# Substitutions in a nanobody designed against lipoate–protein ligase

The target is a bacterial lipoate–protein ligase, or possibly one domain of it.

Target sequence: MHGEYKVPGGKLVVVDLDVQNGKLANVRLSGDFFLEPPDALDLINQALEGLPADADEARLARAVQDGLPAEAELFGFTPQAVAVTIRRALA

Starting nanobody, numbered sequentially along the chain: EVQLVESGGGLVQPGGSLTLSCAASGFTISTYNMAWYRQAPGKKRELVAGIFTDGDTYYMKSVKGRFTISRDNAKNSVYLQMNSLRAEDTAVYYCAAKKPRTPVMYWGQGTLVTVSS

A model of the two together, with the target as the first chain:
Amino acid sequence: MHGEYKVPGGKLVVVDLDVQNGKLANVRLSGDFFLEPPDALDLINQALEGLPADADEARLARAVQDGLPAEAELFGFTPQAVAVTIRRALA
Amino acid sequence: EVQLVESGGGLVQPGGSLTLSCAASGFTISTYNMAWYRQAPGKKRELVAGIFTDGDTYYMKSVKGRFTISRDNAKNSVYLQMNSLRAEDTAVYYCAAKKPRTPVMYWGQGTLVTVSS
């Protein structure tokens, strides 16, 4: 499954994922944004792995936020933008 | 094959200036977000500056106002102008390219910048 979201005033967010047993699997976030530290991308993917496929945007955004280091910097997107992109992939 | 080659590193005194260059081959940088990262001894690699395809720029707090990232799409190259250098800027500097619409990053080999008296 594939989703895309061009953040208003921001950058493109892309997600590829599967649904296995009603849960998110093989989450692969990408796009045309930057984040610091560079390995934070893997942390976002891990935070989303195994979440219910029917999770709403608020739950998805919270999981992204909680998976990031406190000092992480996201440039061009937000945890909410990731959540929107995931709901688009599942639609 | 994708390749990024940094140059322009060296020894410089505090308060000095240095220009780093990054020549890209195997792809056209015009559609890539480009960045400079650095890694000081004993520290993790950190994003120093980035430049988006639309020209927006990002700088880490400690270098803002001193460093300028730029791109020249015609020369398929990215630059980092470093002014008012400090000892804490000593690091290996890496050019990086973010492959569009994917999680893939391409990295250069690095160029050493040493700021010392």
């Amino acid at each position: 499954m594939h989703g895309e979201y061009k953040v208003p005033g921001g950058k493109l967010v892309v997600v590829d994922l599967d649904v296995q047993n009603g849960k998110l699997a093989n989450v692969r976030l990408s796009g045309d944004f930057f984040l610091e530290p560079p390995d934070a991308l893997d942390l976002i993917n891990q935070a989303l792995e195994g979440l219910p496929a029917d999770a709403d945007e608020a739950r998805l955004a919270r999981a992204v936020q909680d998976g990031l280091p406190a000092e992480a910097e996201l440039f061009g997107f937000t945890p909410q933008a990731v959540a929107v992109t995931i709901r688009r992939a599942l639609a | 094959e994708v390749q990024l080659v940094e140059s322009g590193g060296g020894l410089v005194q505090p308060g000095g200036s240095l220009t780093l260059s990054c020549a890209a081959s195997g792809f056209t940088i015009s559609t890539y977000n480009m960045a400079w990262y650095r890694q000081a001894p004993g520290k993790k690699r950190e994003l120093v500056a980035g430049i988006f395809t639309d020209g927006d720029t990002y700088y880490m707090k400690s270098v803002k106002g001193r460093f300028t990232i730029s791109r020249d799409n015609a020369k398929n190259s990215v630059y980092l102008q470093m002014n008012s250098l400090r000892a804490e800027d000593t690091a290996v500097y890496y050019c990086a390219a973010k492959k569009p619409r994917t999680p893939v990053m391409y990295w250069g080999q690095g160029t050493l910048v040493t700021v010392s008296s």

All structures and binding outcomes described here are computed predictions, and none has been measured.

## 1. P103N

When P103N is made in the starting binder, predicted binding rises sharply. The CDR3 proline only grazes target L29, S30 and L41, whereas asparagine hydrogen-bonds to the L29 backbone and rests against S30. The gain probably comes from placing an amide beside a target strand, where proline has no hydrogen-bond donor to offer. This candidate becomes the incumbent, the design on which further substitutions are made.

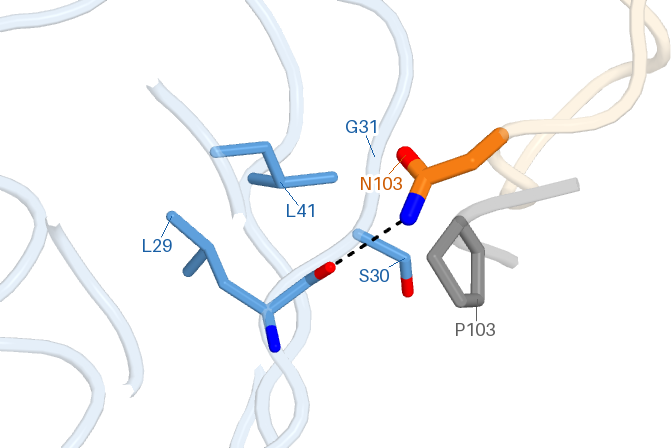
P103N near target L29, S30, G31 and L41, with the old side chain gray, the new one orange and target residues blue. Throughout, dashed lines are the polar contacts of just the one model drawn; a bond that most other predictions lack is treated as absent in the text.

## 2. R101L

With R101L, the binder is predicted to underperform the incumbent. The CDR3 arginine forms a salt bridge with target E4, lies against L12 and hydrogen-bonds to D32 through its own backbone. Leucine, shorter and uncharged, makes only glancing contacts, and binder N103 also loses its hold on target L29 and S30. A hydrophobic side chain alone seems insufficient here, and R101 stays.

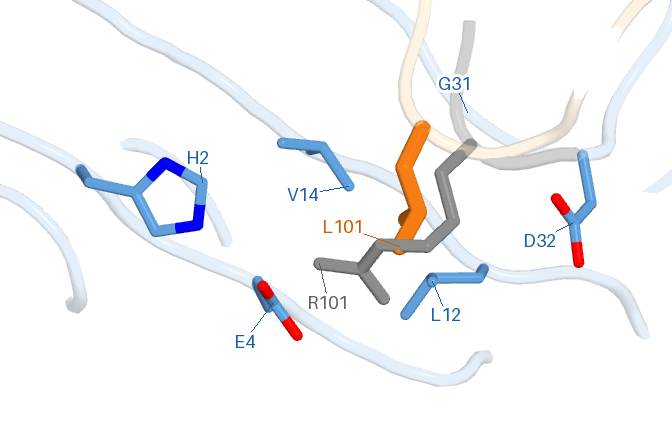
R101L beside target E4, L12, V14 and D32.

## 3. F52Y and N103D

The variant carrying F52Y and N103D is predicted to bind far worse. In CDR2, tyrosine keeps the phenylalanine's contacts with target K11 and F34 but loses F75. In CDR3, aspartate trades the hydrogen bond to the target L29 backbone for a salt bridge with R28. Elsewhere, binder K44 pairs with target D39, while binder E46 approaches the like-charged target E36. The new salt bridges apparently fail to compensate, though either substitution could be responsible. Neither is kept.

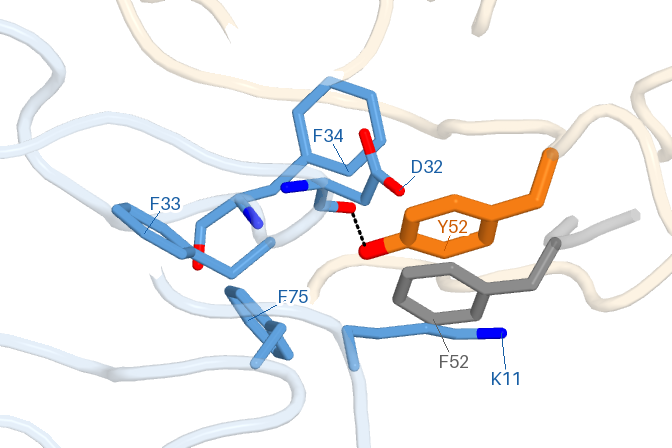
F52Y among target K11, F33, F34 and F75.

## 4. F52T and Y58W

Together, F52T and Y58W count as a loss for predicted binding. Both original CDR2 rings touch target F34 and F75. Threonine retains target K11 and F75, and tryptophan meets E73 and F75, but neither reaches F34. Poorer coverage of that aromatic residue may explain the result, even though binder L47 now touches it. The incumbent stands.

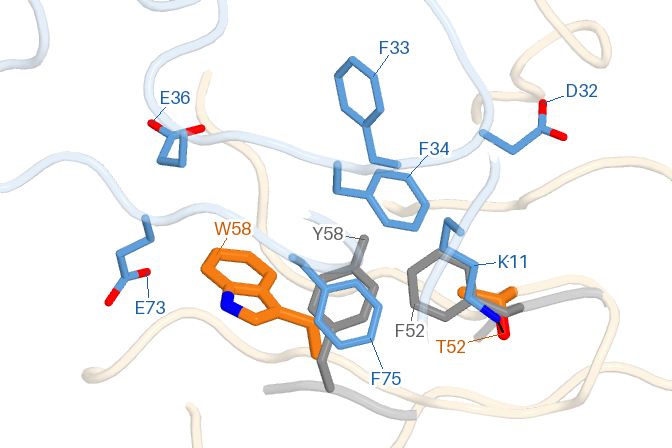
F52T and Y58W with target K11, F34, E73 and F75.

## 5. R101G

Predicted affinity after R101G is reduced. Glycine preserves the backbone hydrogen bond to target D32 but has no side chain to reach E4 or L12, and binder K98 loses its bond to the target G31 backbone. The main-chain bond therefore seems to be only part of what arginine contributes, and R101 is retained.

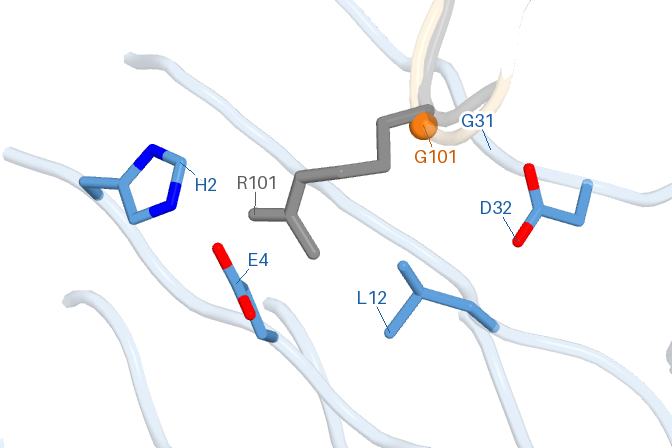
R101G near target E4, L12, G31 and D32.

## 6. D54N

After D54N, the binder is expected to bind about as before. The CDR2 aspartate's salt bridge with target K11 becomes a hydrogen bond from asparagine. A neutral polar partner appears adequate for this lysine, perhaps because binder D56 also offers it a negative charge. The incumbent keeps D54.

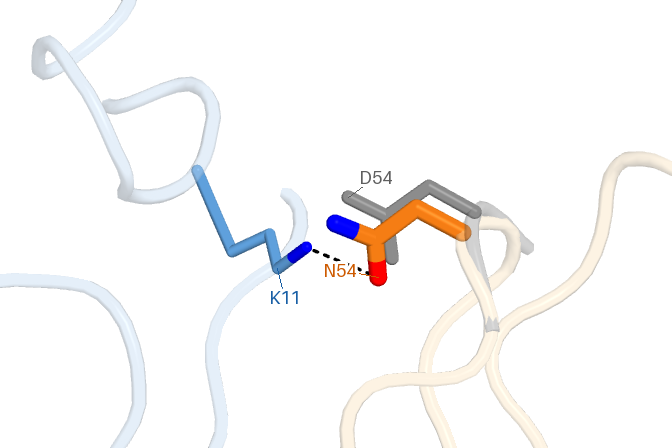
D54N facing target K11.

## 7. R101N

When R101N is introduced, predicted binding falls steeply. Asparagine maintains the contact with target L12 and the backbone hydrogen bond to D32, but the E4 salt bridge disappears. This points to the value of arginine's charge and reach, although the contacts do not explain why asparagine fares worse than glycine. The substitution is discarded.

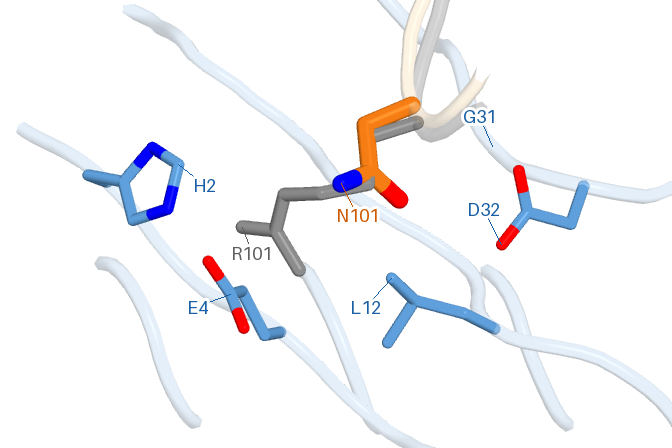
R101N alongside target E4, L12 and D32.

## 8. K98W

The K98W candidate is predicted to underperform the incumbent. The CDR3 lysine hydrogen-bonds to the target G31 backbone and lies along D32 and F34. Tryptophan gives up that bond and settles against target F33 and F34, while binder N33 and A35, in CDR1, lose their contacts there. The bulky ring plausibly displaces its neighbours, and K98 stays.

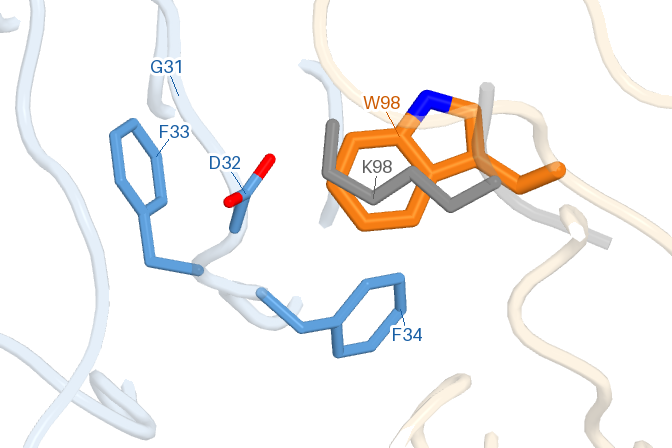
K98W against target G31, D32, F33 and F34.

## 9. F52W and K98Y

The variant with F52W and K98Y binds far worse in the prediction. Tryptophan gains target F33 and a bond to the D32 backbone but loses F75. Tyrosine still bonds to the target G31 backbone, yet lacks lysine's contacts with D32 and F34. Binder Y58 also leaves target F34, and binder R101 loses its bond to target D32. The two larger side chains may fit poorly together, and neither is carried forward.

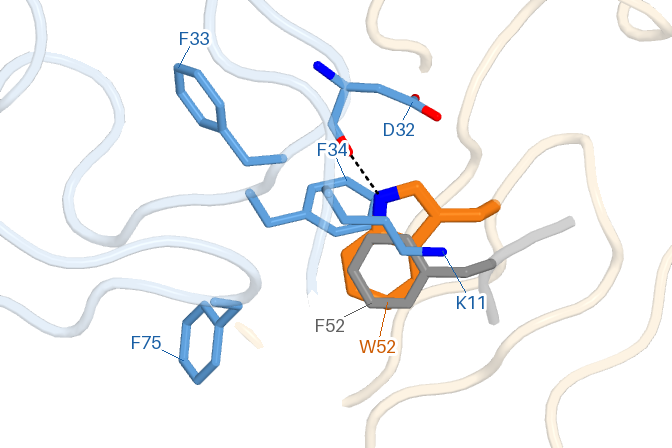
F52W near target K11, D32, F33, F34 and F75.

## 10. Y58W and K98Y

The pairing of Y58W and K98Y is a setback for predicted binding. Tryptophan keeps target F75 but loses F34, while tyrosine leaves the G31 backbone to lie against F34 and P38. New hydrogen bonds form elsewhere, but binder R101 loses target L12 and D32, and binder N103 its bond to target L29. This rearrangement of CDR3 contacts may be the cost, though it cannot be assigned to one substitution. The incumbent is unchanged.

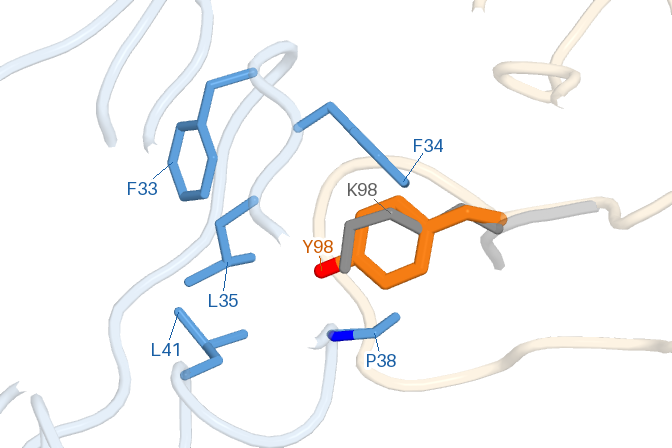
K98Y near target F34 and P38, with the old binder laid onto the new pose.

## 11. Y58F and P100D

Predicted affinity after Y58F and P100D is improved. Phenylalanine touches target F34 and F75 just as tyrosine does, and shedding the hydroxyl may suit this nonpolar patch. In CDR3, aspartate replaces a proline that skims target D32, bringing like charges together, which is usually unfavorable. Binder K98 gains a bond to the target F33 backbone, while binder N33 loses its bond to target D32. These mixed changes do not settle the source of the gain. Both substitutions enter the incumbent.

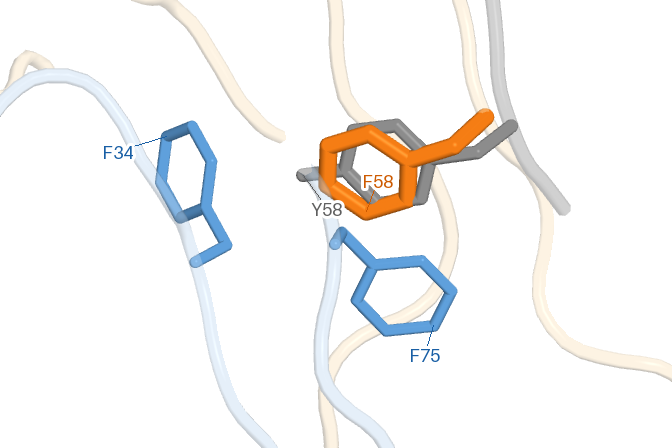
Y58F against target F34 and F75.

## 12. N33V and F58Y

After N33V and F58Y, the binder is expected to bind much more loosely. The CDR1 asparagine rests on target F34, whereas valine only brushes D32 and F34. The restored tyrosine keeps both aromatic contacts, but binder M60 loses target F75 and binder R101 its bond to target D32. The branched valine, the returning hydroxyl or both could be at fault, and the pair is dropped.

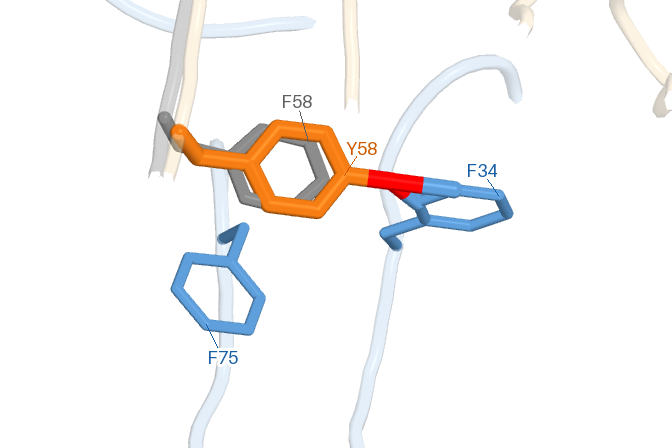
F58Y beside target F34 and F75.

## 13. N33Y

When N33Y is made alone, predicted binding drops sharply. Tyrosine still touches target F34, but the binder shifts its pose. Binder A35 loses target F34, binder L47 loses target F75, and binder K98 loses its bond to target G31. There seems to be too little room for a ring here, so N33 stays.

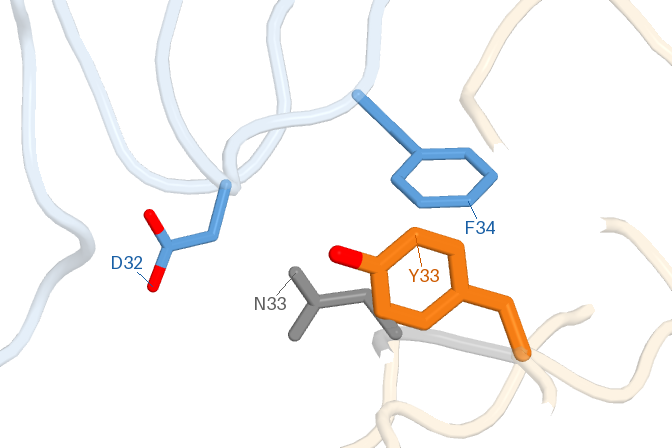
N33Y near target D32 and F34.

## 14. D54Q and D100L

With D54Q and D100L, the binder is predicted to outperform the incumbent. Glutamine replaces the salt bridge to target K11 with a hydrogen bond. Leucine lies against target D32 without aspartate's repelling charge, and binder N33 regains its bond to that residue's backbone. Because the similar D54N is neutral, relief of repulsion is the likelier explanation, but neither substitution is tested alone. Both are carried forward.

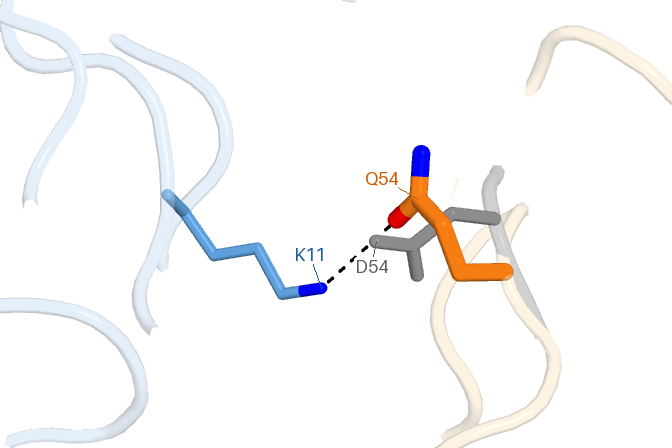
D54Q facing target K11.

## 15. R101Y

The R101Y variant is predicted to bind far worse. Tyrosine contacts target L12 and D32 and keeps the backbone bond to D32, but forfeits the E4 salt bridge and the bond to S30. Binder K98 also loses its bond to target F33. Aromatic bulk appears unable to replace the charge pair, and the incumbent remains.

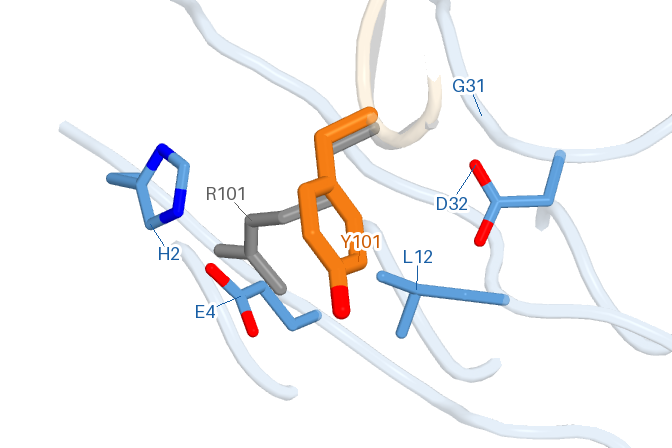
R101Y among target E4, L12, G31 and D32.

## 16. N33Q and R101Y

Combining N33Q with R101Y amounts to a large loss in predicted binding. Glutamine keeps asparagine's contacts and adds a bond to the target F33 backbone. Tyrosine bonds through its backbone to target G31 but again leaves E4 without its salt bridge. In the framework, binder L47 loses its bond to target E36, and binder M60 loses target E36 and F75. Since R101Y alone is very costly, the result says little about N33Q. Neither is kept.

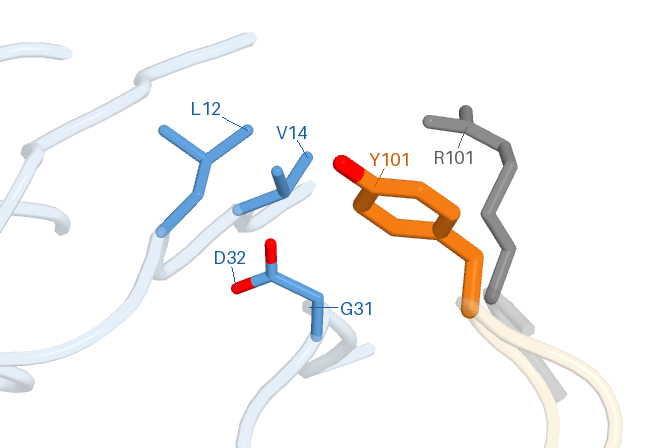
R101Y near target L12, V14, G31 and D32, with the old binder laid onto the new pose.

## 17. F58V and T102Y

Computed affinity after F58V and T102Y is reduced. Valine reaches target F75 but no longer F34, while binder F52 loses target F75 and binder Q54 its bond to target K11. In CDR3, threonine and tyrosine alike only skim target S30 and G31. The contacts suggest that the missing ring at position 58 matters more, without isolating it. The incumbent stands.

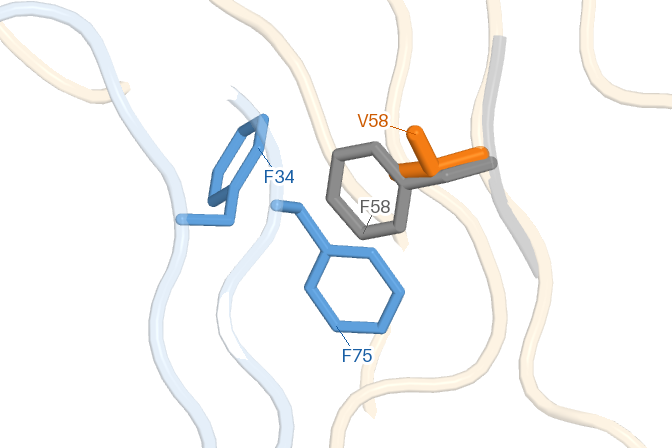
F58V beside target F34 and F75.

## 18. Q54G and F58Y

After Q54G and F58Y, the binder is expected to bind much more weakly. Glycine loses glutamine's hydrogen bond to target K11 and makes no lasting contact, while tyrosine retains target F34 and F75. The lost bond, a more flexible CDR2 or the added hydroxyl could each contribute. Both substitutions are discarded.

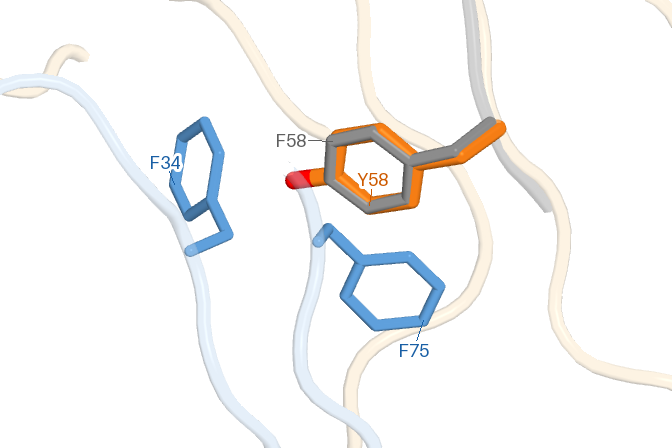
F58Y next to target F34 and F75.

## The final design and the target's preferences

The best design is candidate 14, which differs from the start by D54Q, Y58F, P100L and P103N. It is predicted to bind far better than the starting nanobody, and its interface is modelled with confidence.

Final sequence: EVQLVESGGGLVQPGGSLTLSCAASGFTISTYNMAWYRQAPGKKRELVAGIFTQGDTFYMKSVKGRFTISRDNAKNSVYLQMNSLRAEDTAVYYCAAKKLRTNVMYWGQGTLVTVSS

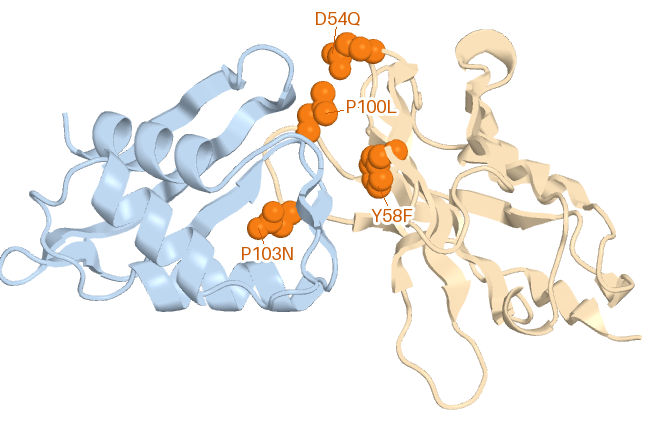
The final complex, with the target pale blue, the binder pale orange and side chains that differ from the start as orange spheres.

The predictions favor a binder that combines hydrogen bonds to the target backbone between L29 and F33 with nonpolar cover for target F34 and F75. On the binder, the backbone bonds call for a compact amide at 33, lysine at 98 and asparagine at 103, the one position where a gain is isolated. Arginine is favored at 101, where every replacement tried loses the salt bridge to target E4 and lowers predicted binding.

Phenylalanines at binder positions 52 and 58 suit the aromatic patch, supported by A35 and by framework L47 and M60. Target K11 is served by binder D56 and by a polar side chain at 54, which need not be charged. Beside target D32, an uncharged leucine appears suitable at binder position 100.

The predictions disfavor replacing R101 or putting aromatic rings at binder positions 33 and 98. On the less direct evidence of paired substitutions, they also disfavor glycine at 54, aspartate at 103, and larger, smaller or hydroxylated replacements for either phenylalanine.